# A minibinder for a Cysteiniphilum RES domain-containing protein

How does a small helical protein hold on to a surface that is partly oily and partly polar? This site on a RES domain-containing protein from Cysteiniphilum sets leucine and phenylalanine side chains beside arginines, glutamines and exposed backbone. A binder has to cover the nonpolar groups without denying the polar ones a partner. All structures and binding effects described here are computed, not measured, and may be mistaken.

Target sequence: MIAWRITQKQFADPPLNGLGGLFASGRWHSRGQQIIYMAESQSLAILESLVHYDTANAPIEQVIISADIAAVSLLTATDIGLDNDDIRGMHVYDLRALGDNWLKQKTSCVLKVPSIITPFDEYNYLINPLHQDFAKIKKIKLTDFRFDKRLLRS

Starting binder, 63 residues: MSEKLLKAAEILKKAIEEYKEGKGKSILDALFSQVKKFGFSPDEIKEVIEYLDEHVDWDLELI

The predicted pose of the binder on its target:
């Protein structure tokens, strides 16, 4: 089971550090949490990254990070009592409360959640870097990445 | 708070103020630049965040 993340090259040392969540809230966490967002596929990782950029502000030097997460504990949104359709209708603050609680309780290293930007059966992986299983993540690889320029609007 | 942390916090405070004025600064890039420059730990970053919360009204969202 391989998870994927695109990030700026200068921020990938060490890979999967989760420091961005300390400074910024996301869909599944309030500001002040160490958390890592990954996608189930390279194409989904590209899409999730593209929503933040245009030609003027896209980072030139990025990396795509792959990691084998098969050895760590994983829960799904259903395992925490949520239907995927319910999640698409929830307010972001409710999603943040769920993510914050999952991080605090450390019930799994990974929480598998539906992508909000795709309509069907595509998933992102939330990873808690403070979970005891985090050290079991294997085959972490960084590869230089640049968006195809046709993907960026000017 | 250490002298290096206070210096970083003041740089970030200024970046936040400029961003709120619409001057196009990226707060996230400024934060990561300071982390890289000084090698801050997560606990040191939390200390900087506490300073910022006391001195400037800010919030930053990743989607």
């Amino acid at each position: 089971m391989i998870a994927w993340r695109i990030t700026q090259k200068q921020f990938a040392d060490p890979p999967l550090n989760g420091l961005g969540g300390l400074f910024a809230s996301g869909r599944w966490h309030s500001r002040g949490q160490q958390i890592i967002y990954m996608a189930e596929s390279q194409s989904l990782a590209i899409l999730e990254s593209l929503v933040h950029y245009d030609t003027a502000n896209a980072p030139i030097e990025q990396v795509i990070i792959s990691a084998d997460i098969a050895a760590v504990s994983l829960l799904t949104a259903t395992d925490i009592g949520l239907d995927n359709d319910d999640i698409r209708g929830m307010h972001v603050y409710d999603l943040r409360a769920l993510g914050d609680n999952w991080l605090k309780q450390k019930t799994s290293c990974v929480l598998k959640v539906p992508s909000i930007i795709t309509p069907f059966d595509e998933y992102n992986y939330l990873i808690n870097p403070l979970h005891q299983d985090f050290a079991k993540i294997k085959k972490i690889k960084l590869t230089d990445f640049r968006f195809d320029k046709r993907l960026l609007r000017s | 708070m250490s002298e290096k942390l206070l210096k970083a916090a003041e740089i970030l405070k200024k970046a936040i103020e400029e961003y709120k004025e619409g001057k196009g600064k990226s707060i996230l890039d400024a934060l990561f630049s300071q982390v890289k420059k000084f090698g801050f730990s997560p606990d040191e970053i939390k200390e900087v965040i506490e300073y910022l919360d006391e001195h400037v009204d800010w919030d930053l969202e990743l989607i």

In the starting model, the binder's second and third helices meet a nonpolar patch formed by target F11, L19, L22 and F23. Its C-terminal tail runs along target A24 and S25, and binder D53 and E61 form salt bridges with target R31 and R96, respectively. Every substitution below is in the binder. Each variant is made from, and compared with, the baseline, meaning the best design up to that point.

## The tail and the helical face

Binder D59, in the tail, only grazes target S25 and R31. What does D59E, the same charge on a longer arm, do? Predicted affinity is unchanged. The glutamate just brushes S25, and although binder I63 now rests against target R27, the starting design remains the baseline.

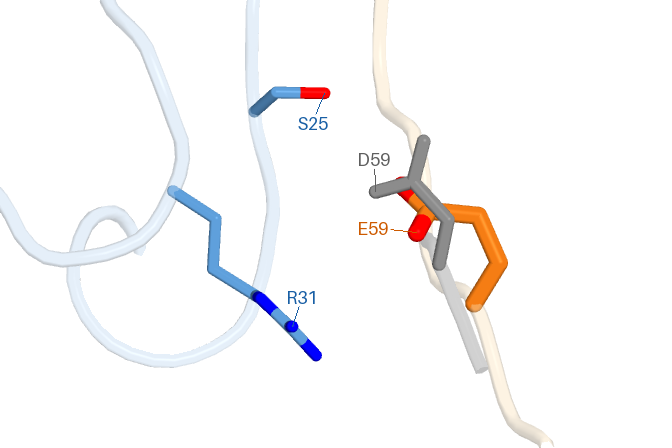
D59E beside target S25 and R31, with the old side chain in gray, the new one in orange and target residues in blue. The close-ups each come from a single predicted structure, whose polar contacts are dashed; the description keeps to bonds found in a majority of the models.

At the tail's tip, I63 lies lightly against target R27, V51 and H52. How does a positive charge fare there, in I63K? Computed binding holds level. The variant cannot be placed reliably on the target, so the lysine's contacts are unknown.

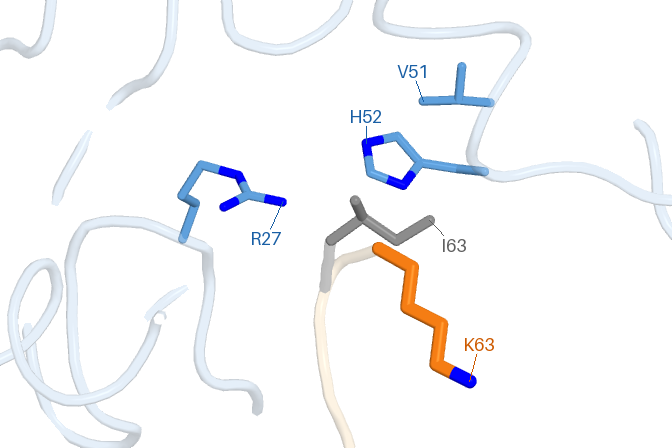
I63K with target R27, V51 and H52.

In the third helix, binder I45 covers target L19, L22 and F23, and I49 covers L22 and F23. In the tail, L60 sits against target A24 and hydrogen bonds to S25, backbone to backbone. What if these residues trade isomers, in I45L + I49L + L60I? Predicted affinity is lower, and the binding arrangement is uncertain. Since only the branching changes, shape probably matters, though this variant cannot say where.

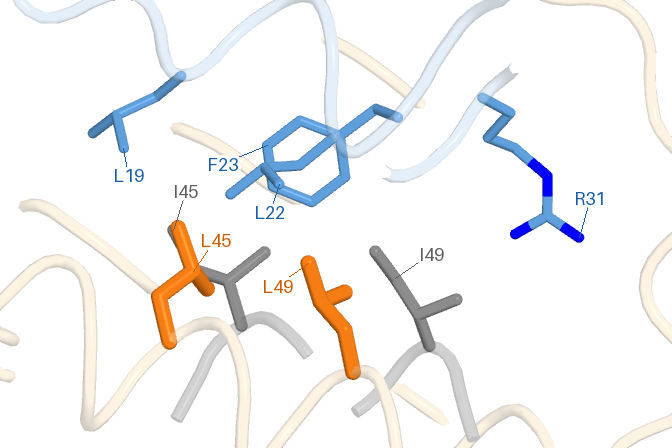
I45L and I49L with target L19, L22, F23 and R31.

Binder L62 also touches target A24 and shares a backbone hydrogen bond with S25. What comes of an aromatic ring, L62F? Computed binding stays about where it was. The phenylalanine keeps those contacts and reaches target H52, while I63 settles against target R27. Added contact evidently need not bring a predicted gain.

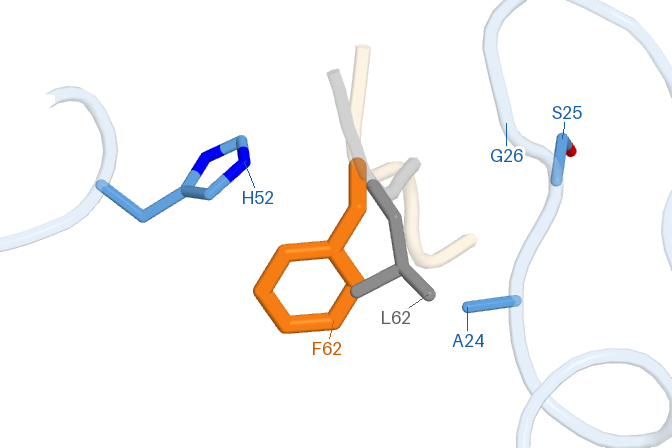
L62F with target A24, S25, G26 and H52.

## The second helix and the tail

Binder F32, in the second helix, lies across target F11, L19 and G20. In the tail, L60 meets target A24 and S25, and E61 pairs with target R96. How does F32V + L60T + E61T turn out? Computed binding goes down, and no dependable model of the complex emerges. Two nonpolar side chains shrink and a salt-bridging charge disappears, and any of these could be responsible.

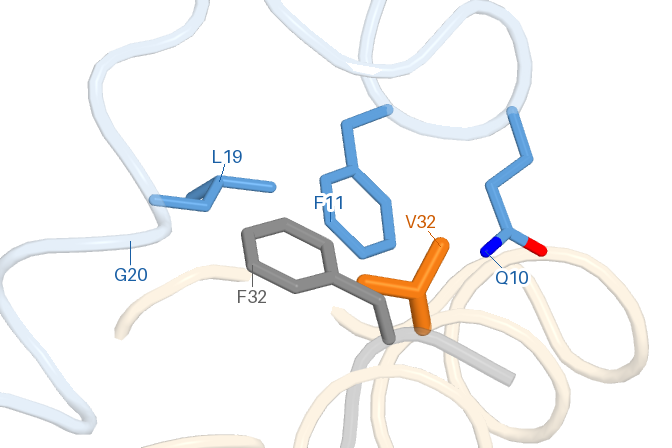
F32V with target Q10, F11, L19 and G20.

And if F32, on that same patch of target F11, L19 and G20, gains a hydroxyl through F32Y? Predicted affinity hardly moves. The variant's position on the target is uncertain, so where the hydroxyl goes remains open.

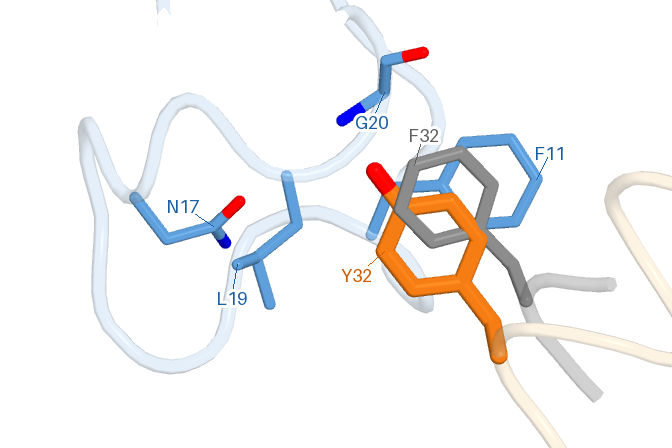
F32Y with target F11, N17, L19 and G20.

What about F32W, which brings a larger ring system to the same target residues? The outcome is a tie in computed binding. Tryptophan keeps target F11 and L19 and exchanges G20 for F23, which suggests that the patch has room for bulk without rewarding it.

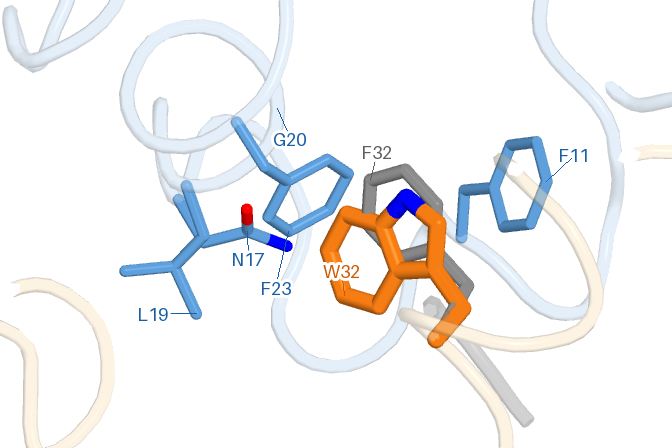
F32W with target F11, N17, L19, G20 and F23.

Back in the tail, L60 touches target A24 and bonds to the backbone of S25. What does the more flexible chain of L60M change? Predicted affinity is essentially the same. Methionine preserves both interactions and extends to target F23, while binder F32 loses touch with target G20. The gain and loss may cancel.

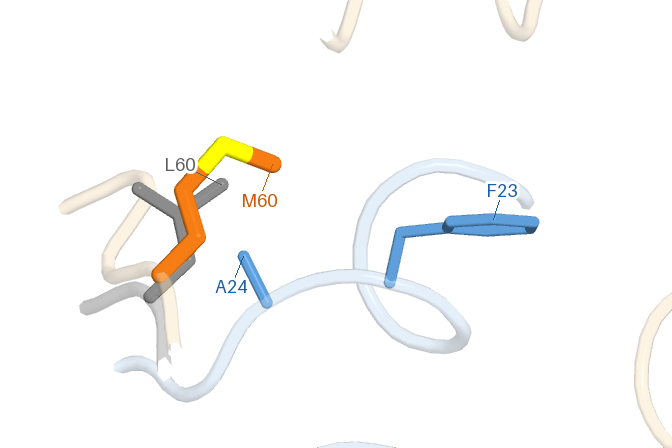
L60M with target F23 and A24.

Binder D29, in the second helix, skims target Q8 and F11. With both a polar and an aromatic neighbor, how does it respond to D29V? Computed binding shows no real shift. The modelled placement is too doubtful to reveal what valine touches, and the baseline is still the starting design.

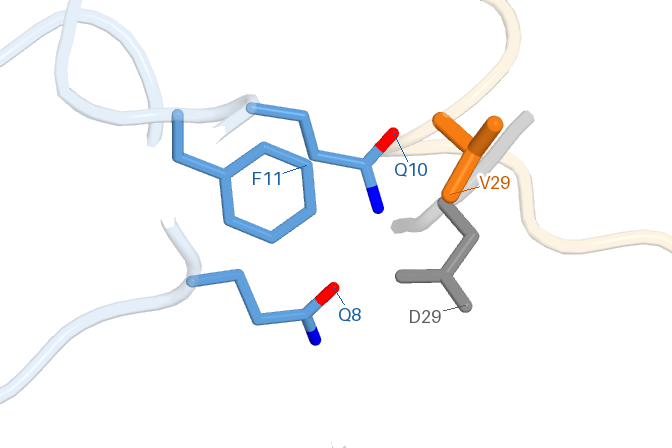
D29V with target Q8, Q10 and F11.

## Branched side chains in the third helix and tail

I45 spans target L19, L22 and F23. What does I45L do on its own? Predicted affinity is lower, with no well-defined bound arrangement. Isoleucine branches next to the backbone and leucine one carbon farther out, so the likely cause is a poorer fit to the patch. This substitution may also account for the earlier decline with I45L + I49L + L60I, though it does not clear the other two.

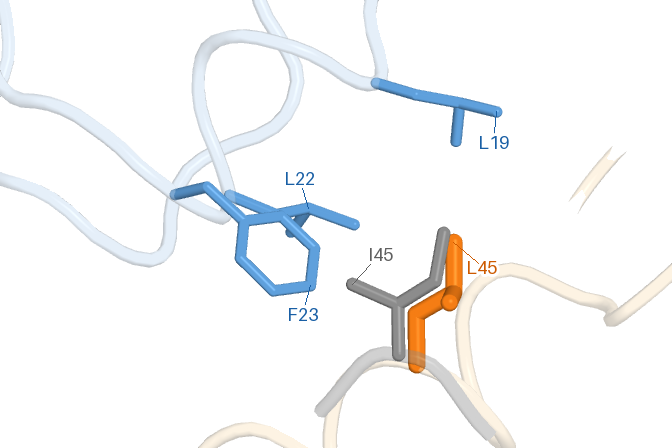
I45L with target L19, L22 and F23.

L62I makes the opposite swap, at the tail residue that meets target A24 and the backbone of S25. Which way does it go? Computed binding goes up, and this variant becomes the baseline. I62 retains both interactions and adds target H52, while I63 lies against target R27. L62F gained those same contacts without benefit, so they cannot be the whole explanation. Isoleucine favors an extended backbone and may help hold the tail in shape for its hydrogen bond to S25.

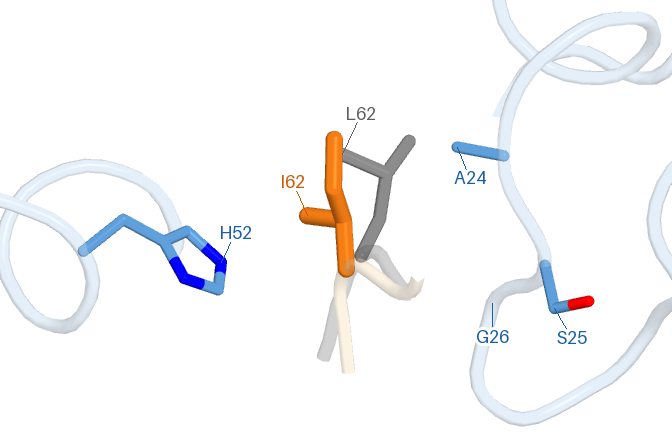
L62I with target A24, S25, G26 and H52.

Binder I49 rests on target L22 and F23. What follows from trimming one carbon, with I49V? Predicted affinity matches the baseline, and the isoleucine stays. Valine lets go of L22 but keeps F23, suggesting that this position's contact with L22 is dispensable.

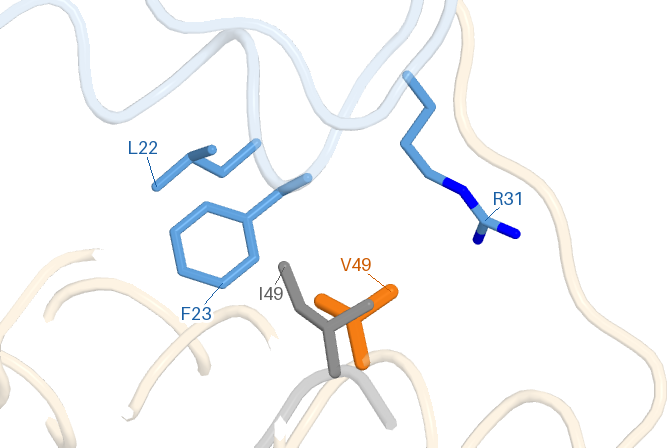
I49V with target L22, F23 and R31.

## Around target F23

Binder I27, in the second helix, makes only glancing contact with target F23. What happens when I27D puts an acid there? Computed binding goes down sharply, and the variant has no reliable placement. So faint a contact hardly explains the loss. The isoleucine may support the binder's own nonpolar core, where a charge would be costly.

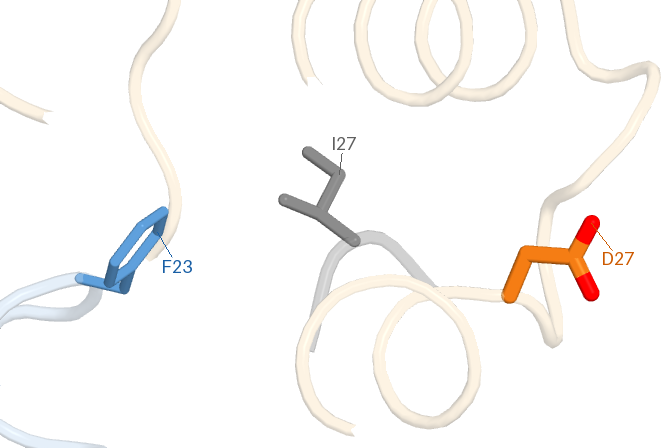
I27D near target F23, with the variant laid onto the earlier design's pose.

From the first helix, binder L12 also just reaches target F23. How does L12M compare? There is no appreciable change in predicted affinity, and the substitution is set aside. The methionine finds no consistent contact with the target, although binder V35 sits more closely against F23 than in the baseline.

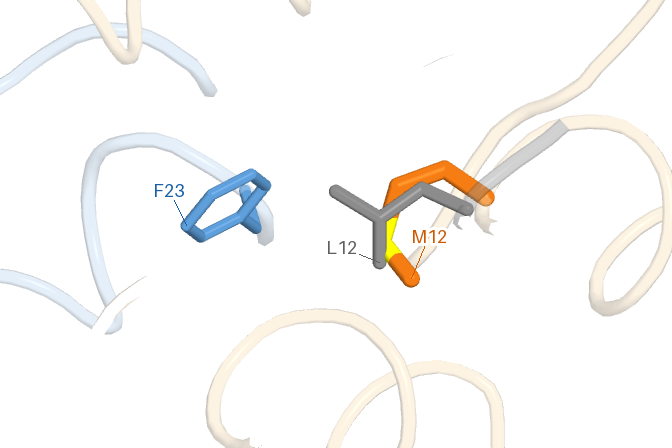
L12M with target F23.

Binder L31, in the second helix, presses directly on target F23. What is the effect of L31E? Predicted affinity is much lower, and the complex cannot be modelled with assurance. A carboxylate probably pays heavily for leaving water to sit against a phenyl ring that offers no compensating charge.

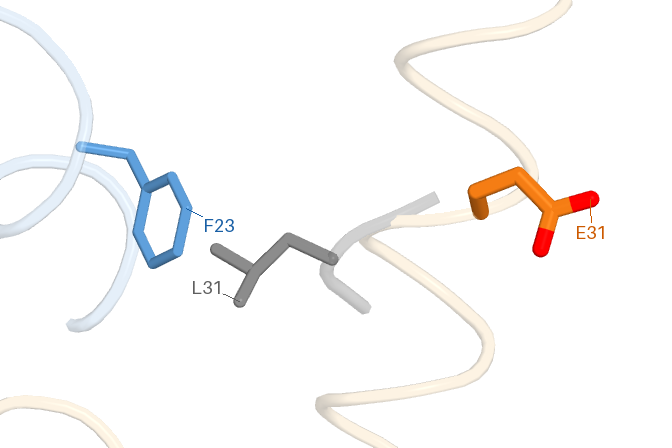
L31E near target F23, with the variant laid onto the earlier design's pose.

Consider L31 on target F23, F32 on target F11, L19 and G20, and the third helix's K46 on target L22. What does L31M + F32L + K46L produce? Computed binding goes up by a large margin, and all three substitutions enter the baseline. M31 stays on F23, L32 touches F11 and F23, and L46 lightly meets target L22 and G32.

Neighboring contacts shift too. Binder D29 moves its hydrogen bond from target Q10 to Q8 and leans on F11, and V35 lies against F23. Binder L28 leaves F11, and D59 loses a salt bridge to target R31 that it had in the previous baseline. The helices may seat better around F23 with these nonpolar side chains, but no single substitution can take the credit.

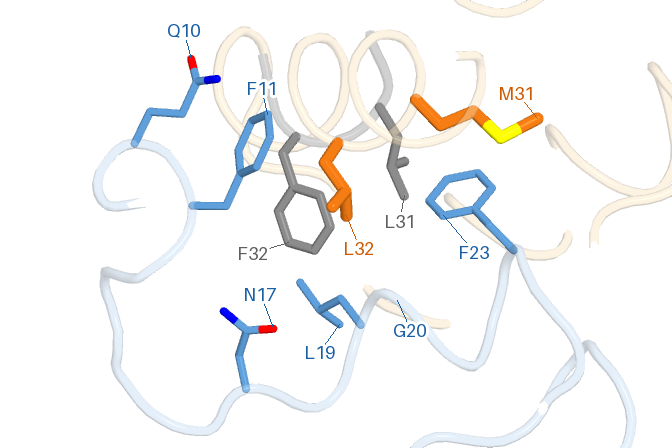
F32L and L31M with target Q10, F11, N17, L19, G20 and F23.

## The tail and the first helix

In this baseline, L60 meets target A24 and S25, E61 pairs with target R96, and I63 lies against target G26 and R27. Where does L60F + E61N + I63R lead? Predicted affinity is far lower. F60 and N61 make no lasting contact, R63 merely grazes target H52, and even the unchanged I62 loses H52 and its backbone bond to S25. The tail appears to slip from its site. A bulky ring, a lost salt bridge and a positive charge near target arginines are all plausible causes.

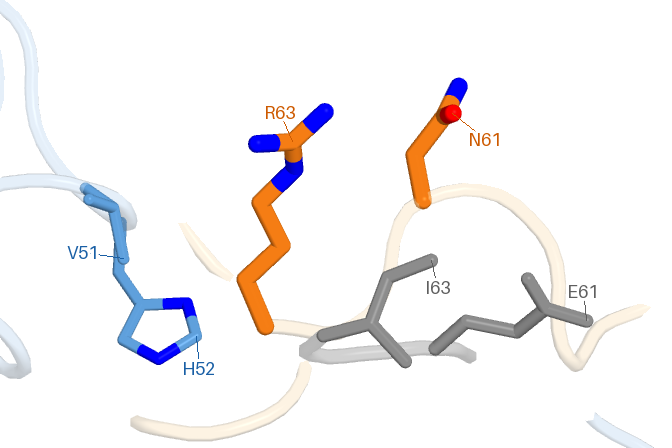
I63R and E61N with target V51 and H52, with the old binder laid onto the new pose.

Binder L12 now has no persistent contact with the target. What does L12M do in this setting? Computed binding goes up, and the methionine is kept. This time M12 lies against target F23. Since the same substitution was neutral before L31M + F32L + K46L, that group has probably opened a route to the ring for the long, flexible side chain.

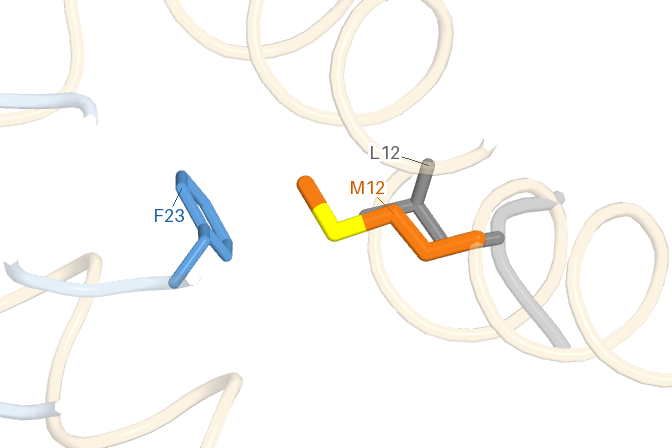
L12M with target F23.

## What this target wants

The best design overall carries L12M + L31M + F32L + K46L + L62I. Its predicted affinity is far higher than that of the starting design, and its interface is modelled with confidence.

Final sequence: MSEKLLKAAEIMKKAIEEYKEGKGKSILDAMLSQVKKFGFSPDEILEVIEYLDEHVDWDLEII

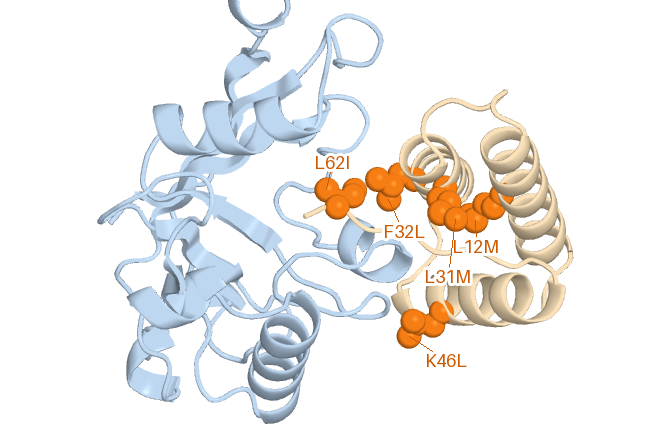
The whole final complex, with the target in pale blue, the binder in pale orange and side chains that differ from the start as orange spheres.

The predictions favor a nonpolar enclosure for target F23, built from binder M12, L28, M31, L32, V35, I45 and I49. L32 extends that cover to target F11 and L19, and L46 to L22 and G32. Position 45 prefers isoleucine to leucine, while 49 tolerates valine. Larger aromatics at 32 bring no computed gain, and methionine at 12 helps only alongside the changes at 31, 32 and 46.

They also favor a tail whose residues 60 and 62 hydrogen bond to the backbone of target S25, with leucine or methionine at 60 and isoleucine at 62, next to target A24 and H52. Around the rim, the final model pairs binder D53 with target R31, E61 with R96, D29 with Q8, and K36 with the backbone of Q10, although none of these pairs is shown to be essential.

The predictions argue against acidic side chains at binder 27 and 31, leucine at 45, and changes to the tail that cost it its backbone pairing with target S25.